# Designing a nanobody against an AP2/ERF domain-containing protein

The target was an AP2/ERF domain-containing protein from a Verrucomicrobiales bacterium, possibly a single domain of it.

Target sequence: MAAKKKKVTKRPASMRGISRIDQEEKNNHGWFVRLMRDGERYNAFFADKKNGGKGKALALAKKAYAEMVREHERKVAKKKR

Starting nanobody, numbered sequentially along the chain: QVQLVESGGGSVQAGGSLRLSCAASGSTLSSYFMAWFRQAPGKGREGVAVIIFGTDYADAVKGRFTISQDNAKNTLYLQMNSLKPEDTAMYYCAAVDKKDGNVYGLRPSSYDYWGQGTQVTVSS

Co-folded model of the target and the binder:
Amino acid sequence: MAAKKKKVTKRPASMRGISRIDQEEKNNHGWFVRLMRDGERYNAFFADKKNGGKGKALALAKKAYAEMVREHERKVAKKKR
Amino acid sequence: QVQLVESGGGSVQAGGSLRLSCAASGSTLSSYFMAWFRQAPGKGREGVAVIIFGTDYADAVKGRFTISQDNAKNTLYLQMNSLKPEDTAMYYCAAVDKKDGNVYGLRPSSYDYWGQGTQVTVSS
Repeated sequence: MAAKKKKVTKRPASMRGISRIDQEEKNNHGWFVRLMRDGERYNAFFADKKNGGKGKALALAKKAYAEMVREHERKVAKKKR
Repeated sequence: QVQLVESGGGSVQAGGSLRLSCAASGSTLSSYFMAWFRQAPGKGREGVAVIIFGTDYADAVKGRFTISQDNAKNTLYLQMNSLKPEDTAMYYCAAVDKKDGNVYGLRPSSYDYWGQGTQVTVSS
């Protein structure tokens, strides 16, 4: 039975587009980053182990999200010509 | 450590179809993020398609190419339809271990393991 649905907390802006991945059977622990905007998809993944831990991997994930937004805005600006 | 071998390349007329295969050995594909890249003569490697919790494609191939993965056969596929002369290139399968990798979409620097490639030639 799924837990009773209720509003718990807002996702902070710093976690926008960022999801935690913990796949114990594959020892896959990291942060998945996704931006979906105007029909475009941007994806990245940062493993805990590769990056020296959960917190360091999260810092990279946050930087990647910001870069995805900038990249998308550049693409949109080119299309408006 | 995974080993990747591509196959299914060849010559085809424009408008035709090909299906590329990438057979993996030494490890199971489900433990890796998998992608297809291509390189035309005198150009750099460019991303074609990736599976990372979903599929993503280069703009030039959207709607024509489909990446898929068959874990039972430990094989990655690229179905290529409506082929154009501009698709002529050496096609590479690439992988990075999910537990030990950073992936930024279709960037080749994200991938650690590569096959030897299979040639696709599309004539007018």

All structures and binding effects described here were predicted by computation, and none is an experimental finding.

1. The first variant made Y104L and G105S in CDR3 of the starting nanobody, the initial parent. Y104 had rested against the target's A44, A64 and M68, and G105 had formed a backbone hydrogen bond with target N43. The pair was expected to reduce affinity and was dropped. No reliable binding pose emerged. Leucine may have filled the tyrosine's site poorly, or serine may have crowded the paired backbones.

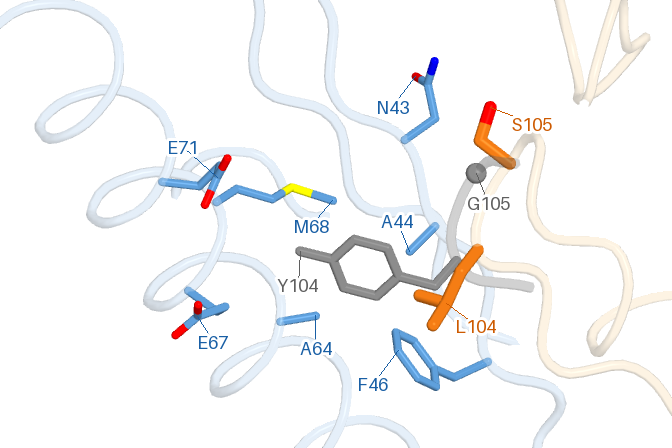
Y104L and G105S near target N43, A44, A64 and M68, with old side chains in gray, new ones in orange and target residues in blue. The close-ups each come from a single predicted structure, whose polar contacts are dashed; the text goes by what most predictions agree on, which may be fewer bonds.

2. F53Y in CDR2 came with G101P in CDR3. F53 had lain against the target's I21, F32 and F45, while G101 had paired backbones with target A47. The predicted effect was strongly negative, and the complex could not be modelled with confidence. Proline lacks a backbone NH and could have disrupted the pairing, although a hydroxyl on a nonpolar patch was also a possible cause.

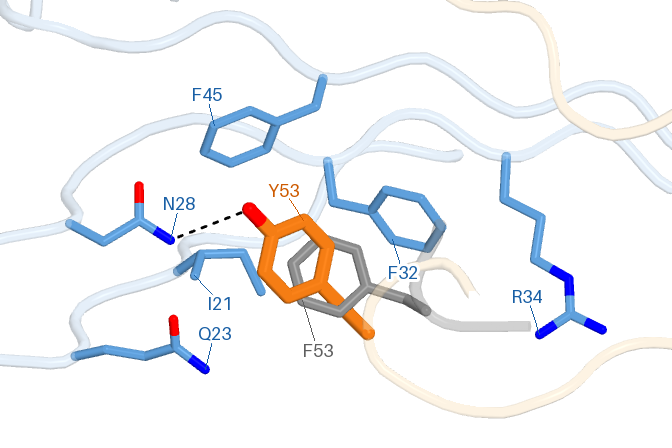
F53Y with target I21, F32 and F45.

3. F53L altered the same aromatic contact, alongside D100S in CDR3, where aspartate had only grazed target A47, K49 and K50. This variant was predicted to diminish binding sharply. Its placement on the target was uncertain. Losing the ring, or a negative charge near two lysines, might have been responsible.

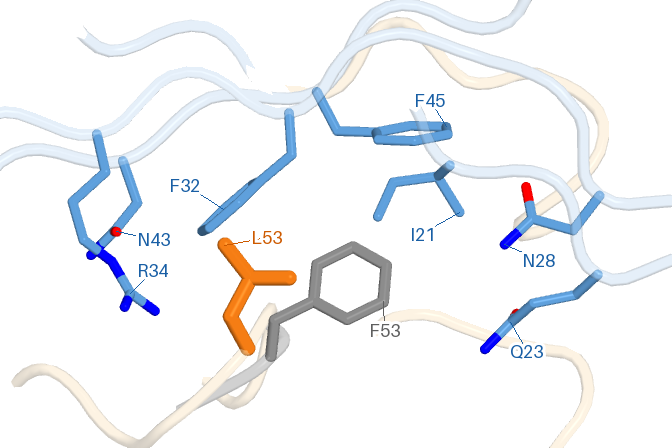
F53L, superimposed on the parent's pose, with target I21, F32 and F45.

4. G54L in CDR2 was combined with K99A in CDR3. G54 had made no lasting contact, and K99 had leaned on target N27. The combination was computed to be favorable and became the parent. L54 reached target R34, A99 made only light contacts, and the binder's D100 and V103 settled against target K49 and F45, respectively. Both added packing and the removal of a lysine near target K26 could have helped.

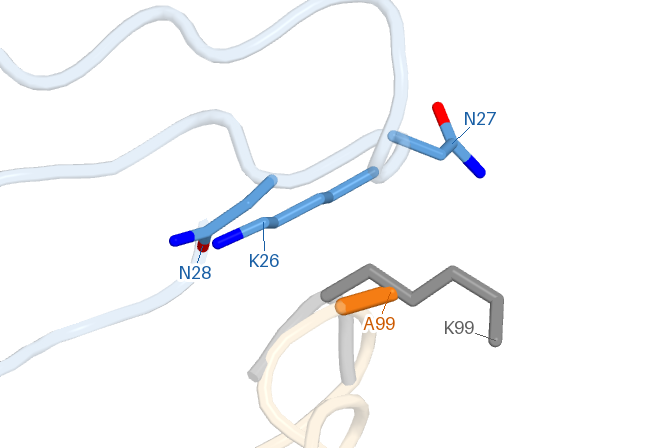
K99A with target K26, N27 and N28.

5. A99T and G101L changed two CDR3 residues, one skimming target K26, N27, A47 and K49, the other bonded to the backbone of target A47. A large reduction in affinity was expected. No dependable pose was found, perhaps because one or both branched side chains needed more room than the loop allowed.

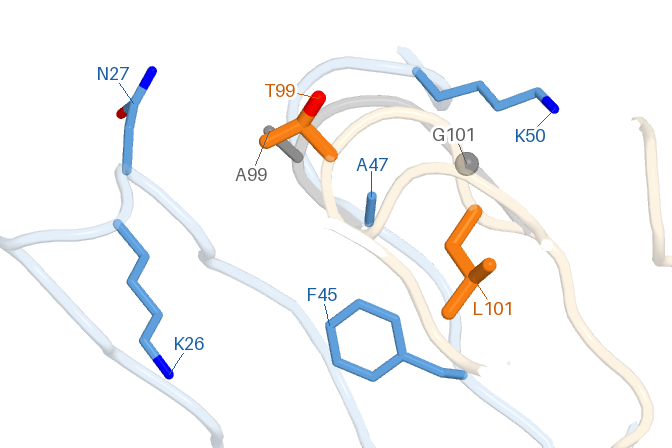
G101L and A99T with target K26, N27, F45 and A47.

6. S31D changed a CDR1 residue with no regular target contact, and G101S changed the partner of target A47. Together they were predicted to boost binding, and both were carried forward. D31 formed a salt bridge with target K26 and S101 kept the backbone bond, although the binder's D100 lost its packing against target K49. Charge pairing was a plausible reason, but neither change was tested alone.

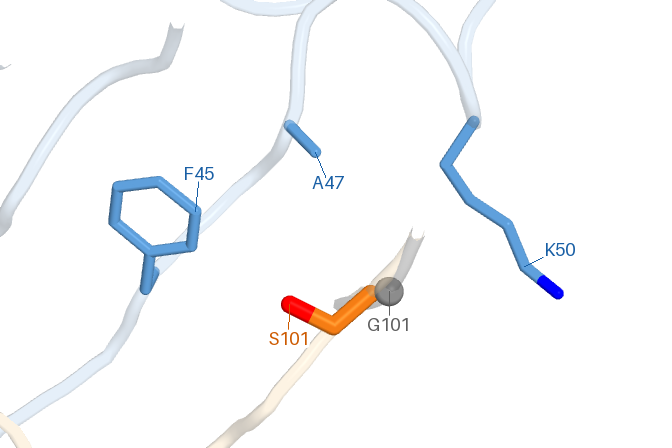
G101S with target F45, A47 and K50.

7. T55Q replaced a CDR2 residue whose backbone hydrogen-bonded to target R41. The predicted effect was neutral, so the parent stayed. Q55 made the same bond, consistent with a contact that did not require threonine's side chain.

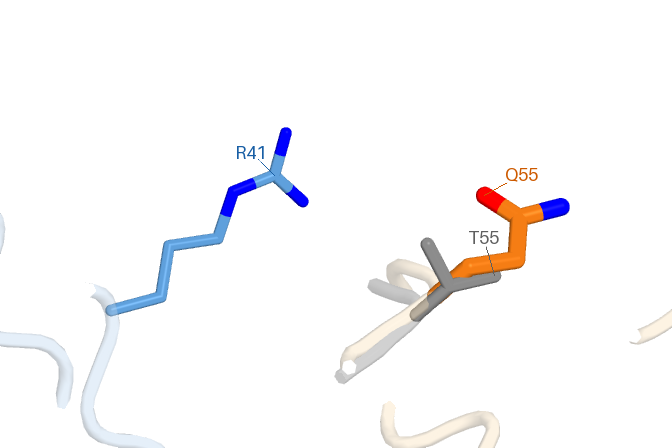
T55Q beside target R41.

8. T55W revisited that position, together with D59Y in CDR2. D59 had formed a salt bridge with target K75 while sitting near the like-charged target E40. The variant was computed to be unfavorable. W55 and Y59 merely brushed target R41 and E40, respectively, and the binder's Y104 lost a hydrogen bond to target E71. The aromatic rings apparently offered too little to replace the lost polar contacts.

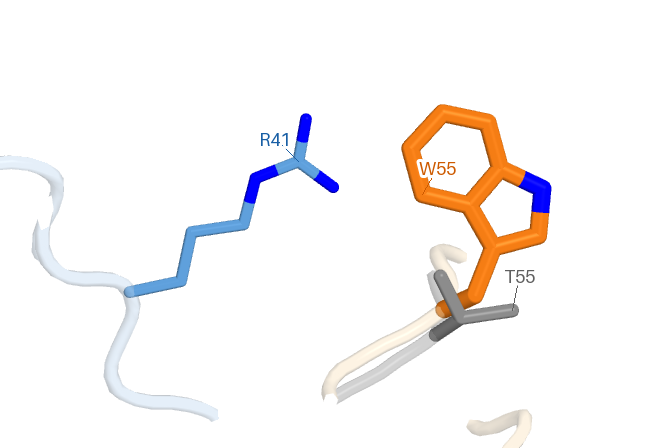
T55W beside target R41.

9. D56N removed a charge from a CDR2 residue in faint contact with target R41 and N43. This single change was expected to enhance affinity and joined the parent. N56 lay against target R41 and hydrogen-bonded to its backbone and to target N43, while the binder's L54 gained a backbone bond to N43. An amide can donate hydrogen bonds as well as accept them, which probably suited this site better than a carboxylate did.

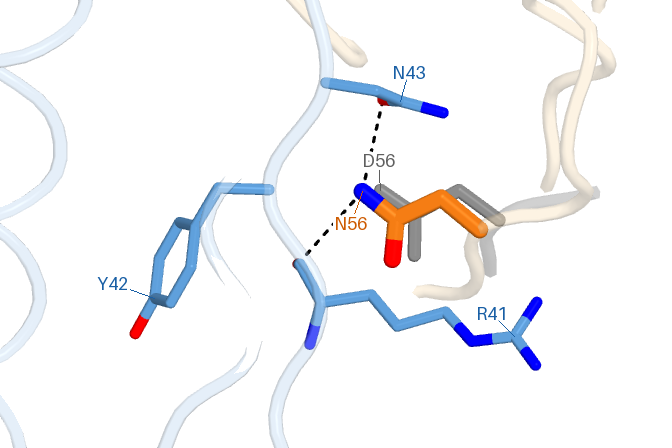
D56N with target R41, Y42 and N43.

10. F53W enlarged the ring on target I21, F32 and F45, and A99S added a hydroxyl to a residue now touching target N28. Predicted binding was essentially unchanged, and neither was kept. W53 held target I21 and F32 but exchanged F45 for Q23, S99 stayed against N28, and the binder's D100 regained target K49. Gains and losses may have balanced.

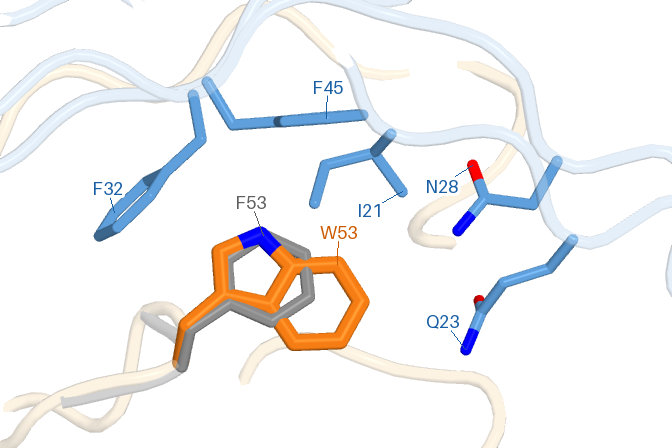
F53W with target I21, Q23, F32 and F45.

11. K98I and S101T both lay in CDR3. K98 had been marginally in touch with target N28, F45 and A47, and S101 had paired with the A47 backbone. The pair was computed to be highly unfavorable. I98 contacted target N28 and T101 retained the backbone bond, but the binder's Y104 moved from target A44 to F46, and its N56 lost the bond to target N43. These distant shifts suggested that one or both β-branched residues had disturbed the fit.

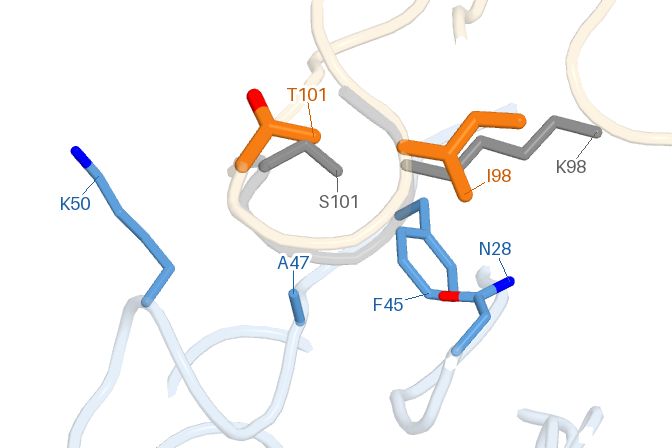
S101T and K98I with target N28, F45 and A47.

12. L54G and N56D restored two starting residues. L54 had contacted target F32, R34 and N43, and N56 had engaged R41 and N43. The predicted effect was negative, and the parent stood. G54 made no stable contact, and D56 kept only a bond to target N43. The binder's V103 also lost its packing on target F45, and Y104 its bond to target E71, suggesting that this stretch of CDR2 helped seat CDR3.

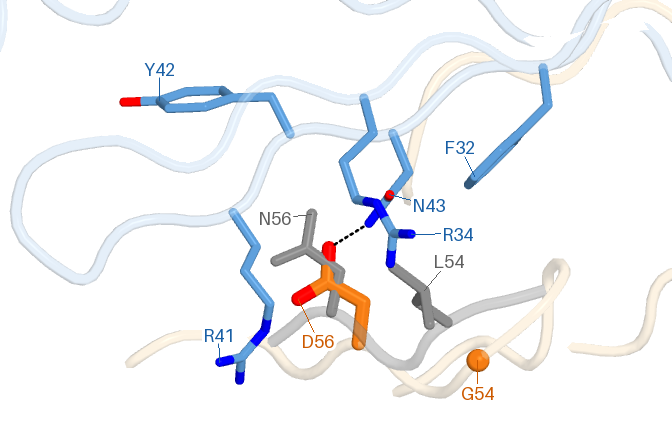
N56D and L54G with target F32, R34, R41 and N43.

13. S101A removed the hydroxyl from the residue paired with target A47. It was expected to leave affinity about the same and was not adopted. The backbone bond survived, though the binder's A99 slipped away from target N28. The hydroxyl therefore seemed dispensable.

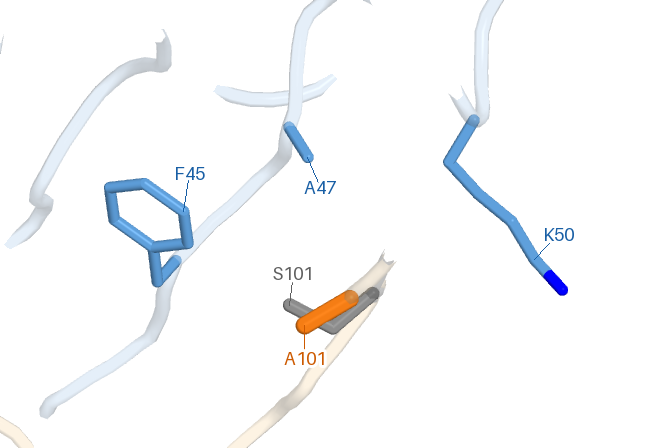
S101A with target F45, A47 and K50.

14. V103I and G105I enlarged two CDR3 residues that paired backbones with target F45 and N43, respectively, with V103 also nestling against F45. The changes were predicted to diminish binding greatly, and no credible pose remained. Backbone pairing needs a close approach, which the added bulk may have blocked, most plausibly at the former glycine.

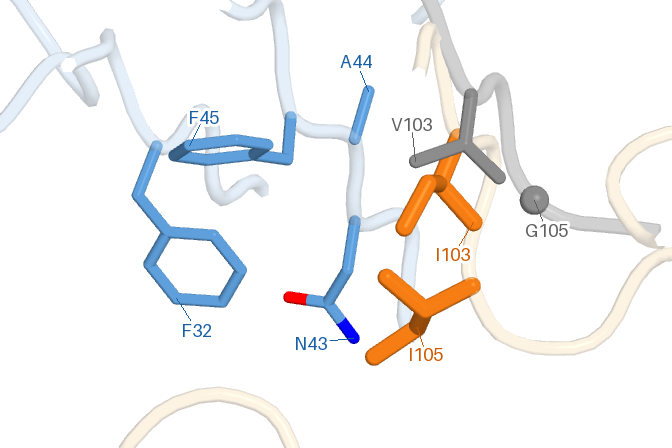
G105I and V103I with target F32, N43, A44 and F45.

15. V103F altered only the valine that met target F45 through both backbone and side chain. The predicted effect was severely negative. The pose was again unresolved, and a phenyl ring was probably too large for this position.

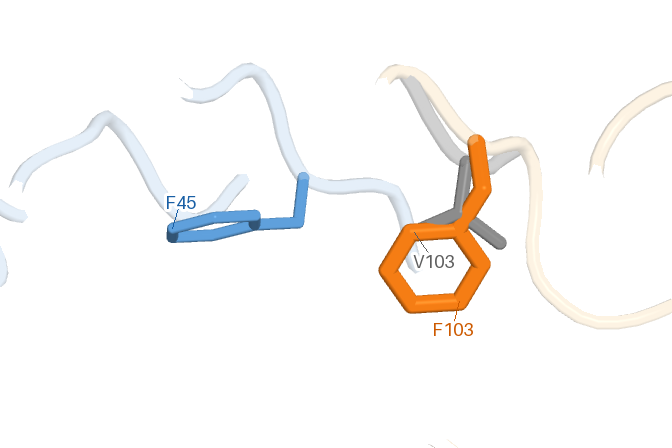
V103F beside target F45.

16. L54E placed a charge in the CDR2 position that touched target F32 and R34 and bonded to N43 through its backbone. The change was computed to be neutral, so leucine remained. E54 preserved those contacts and added a salt bridge to target R34, but the binder's T55 lost its backbone bond to target R41. That loss, or the cost of desolvating a charge, may have offset the bridge.

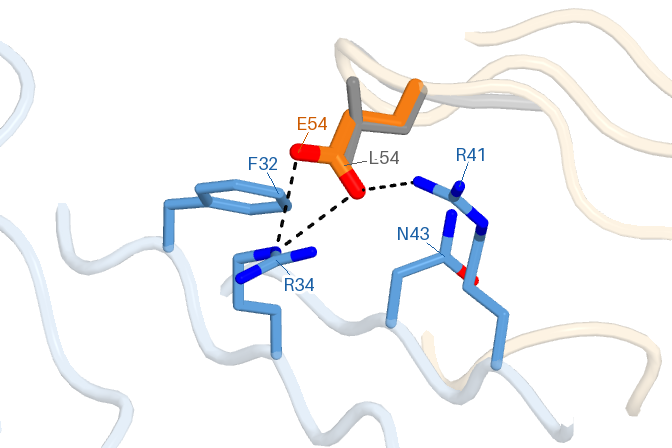
L54E with target F32, R34, R41 and N43.

The best design overall was variant 9, carrying S31D, G54L, D56N, K99A and G101S. It was predicted to bind far better than the starting nanobody, with a confidently modelled interface.

Final sequence: QVQLVESGGGSVQAGGSLRLSCAASGSTLSDYFMAWFRQAPGKGREGVAVIIFLTNYADAVKGRFTISQDNAKNTLYLQMNSLKPEDTAMYYCAAVDKADSNVYGLRPSSYDYWGQGTQVTVSS

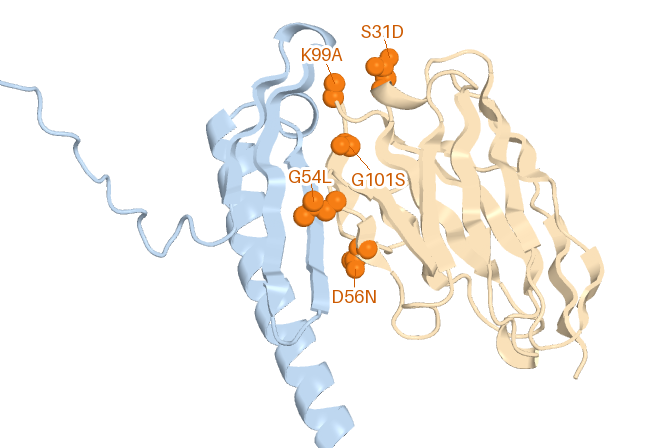
The whole final complex, with the target in pale blue, the binder in pale orange and side chains that differ from the start as orange spheres.

The predictions favored a binder whose CDR3 residues 101, 103 and 105 paired backbones with target A47, F45 and N43. Compact side chains suited this stretch: serine or alanine at 101, valine at 103 and glycine at 105. Phenylalanine at 103 was unfavorable on its own, while proline, leucine or threonine at 101 and larger residues at 105 appeared only in unfavorable pairs. Between these positions, the binder's N102 bonded to target N51, and its Y104 used a ring to cover target A44, A64 and M68 and made a hydrogen bond to E71.

In CDR2, the predictions favored keeping I52 and an aromatic residue at 53, phenylalanine or perhaps tryptophan, against the nonpolar patch around target F32. Leucine or glutamate at 54 reached target R34, threonine or glutamine served at 55, and asparagine was preferred to aspartate at 56, beside target R41 and N43. Tryptophan at 55 combined with tyrosine at 59 was best avoided.

The binder's D59, K62 and R107 formed salt bridges with target K75, E40 and E67, respectively, although none was tested alone, and the bridge from D31 was not among the final model's contacts. Overall, the predictions favored preserving the close backbone pairing of CDR3 while adding packing and hydrogen bonds through CDR2.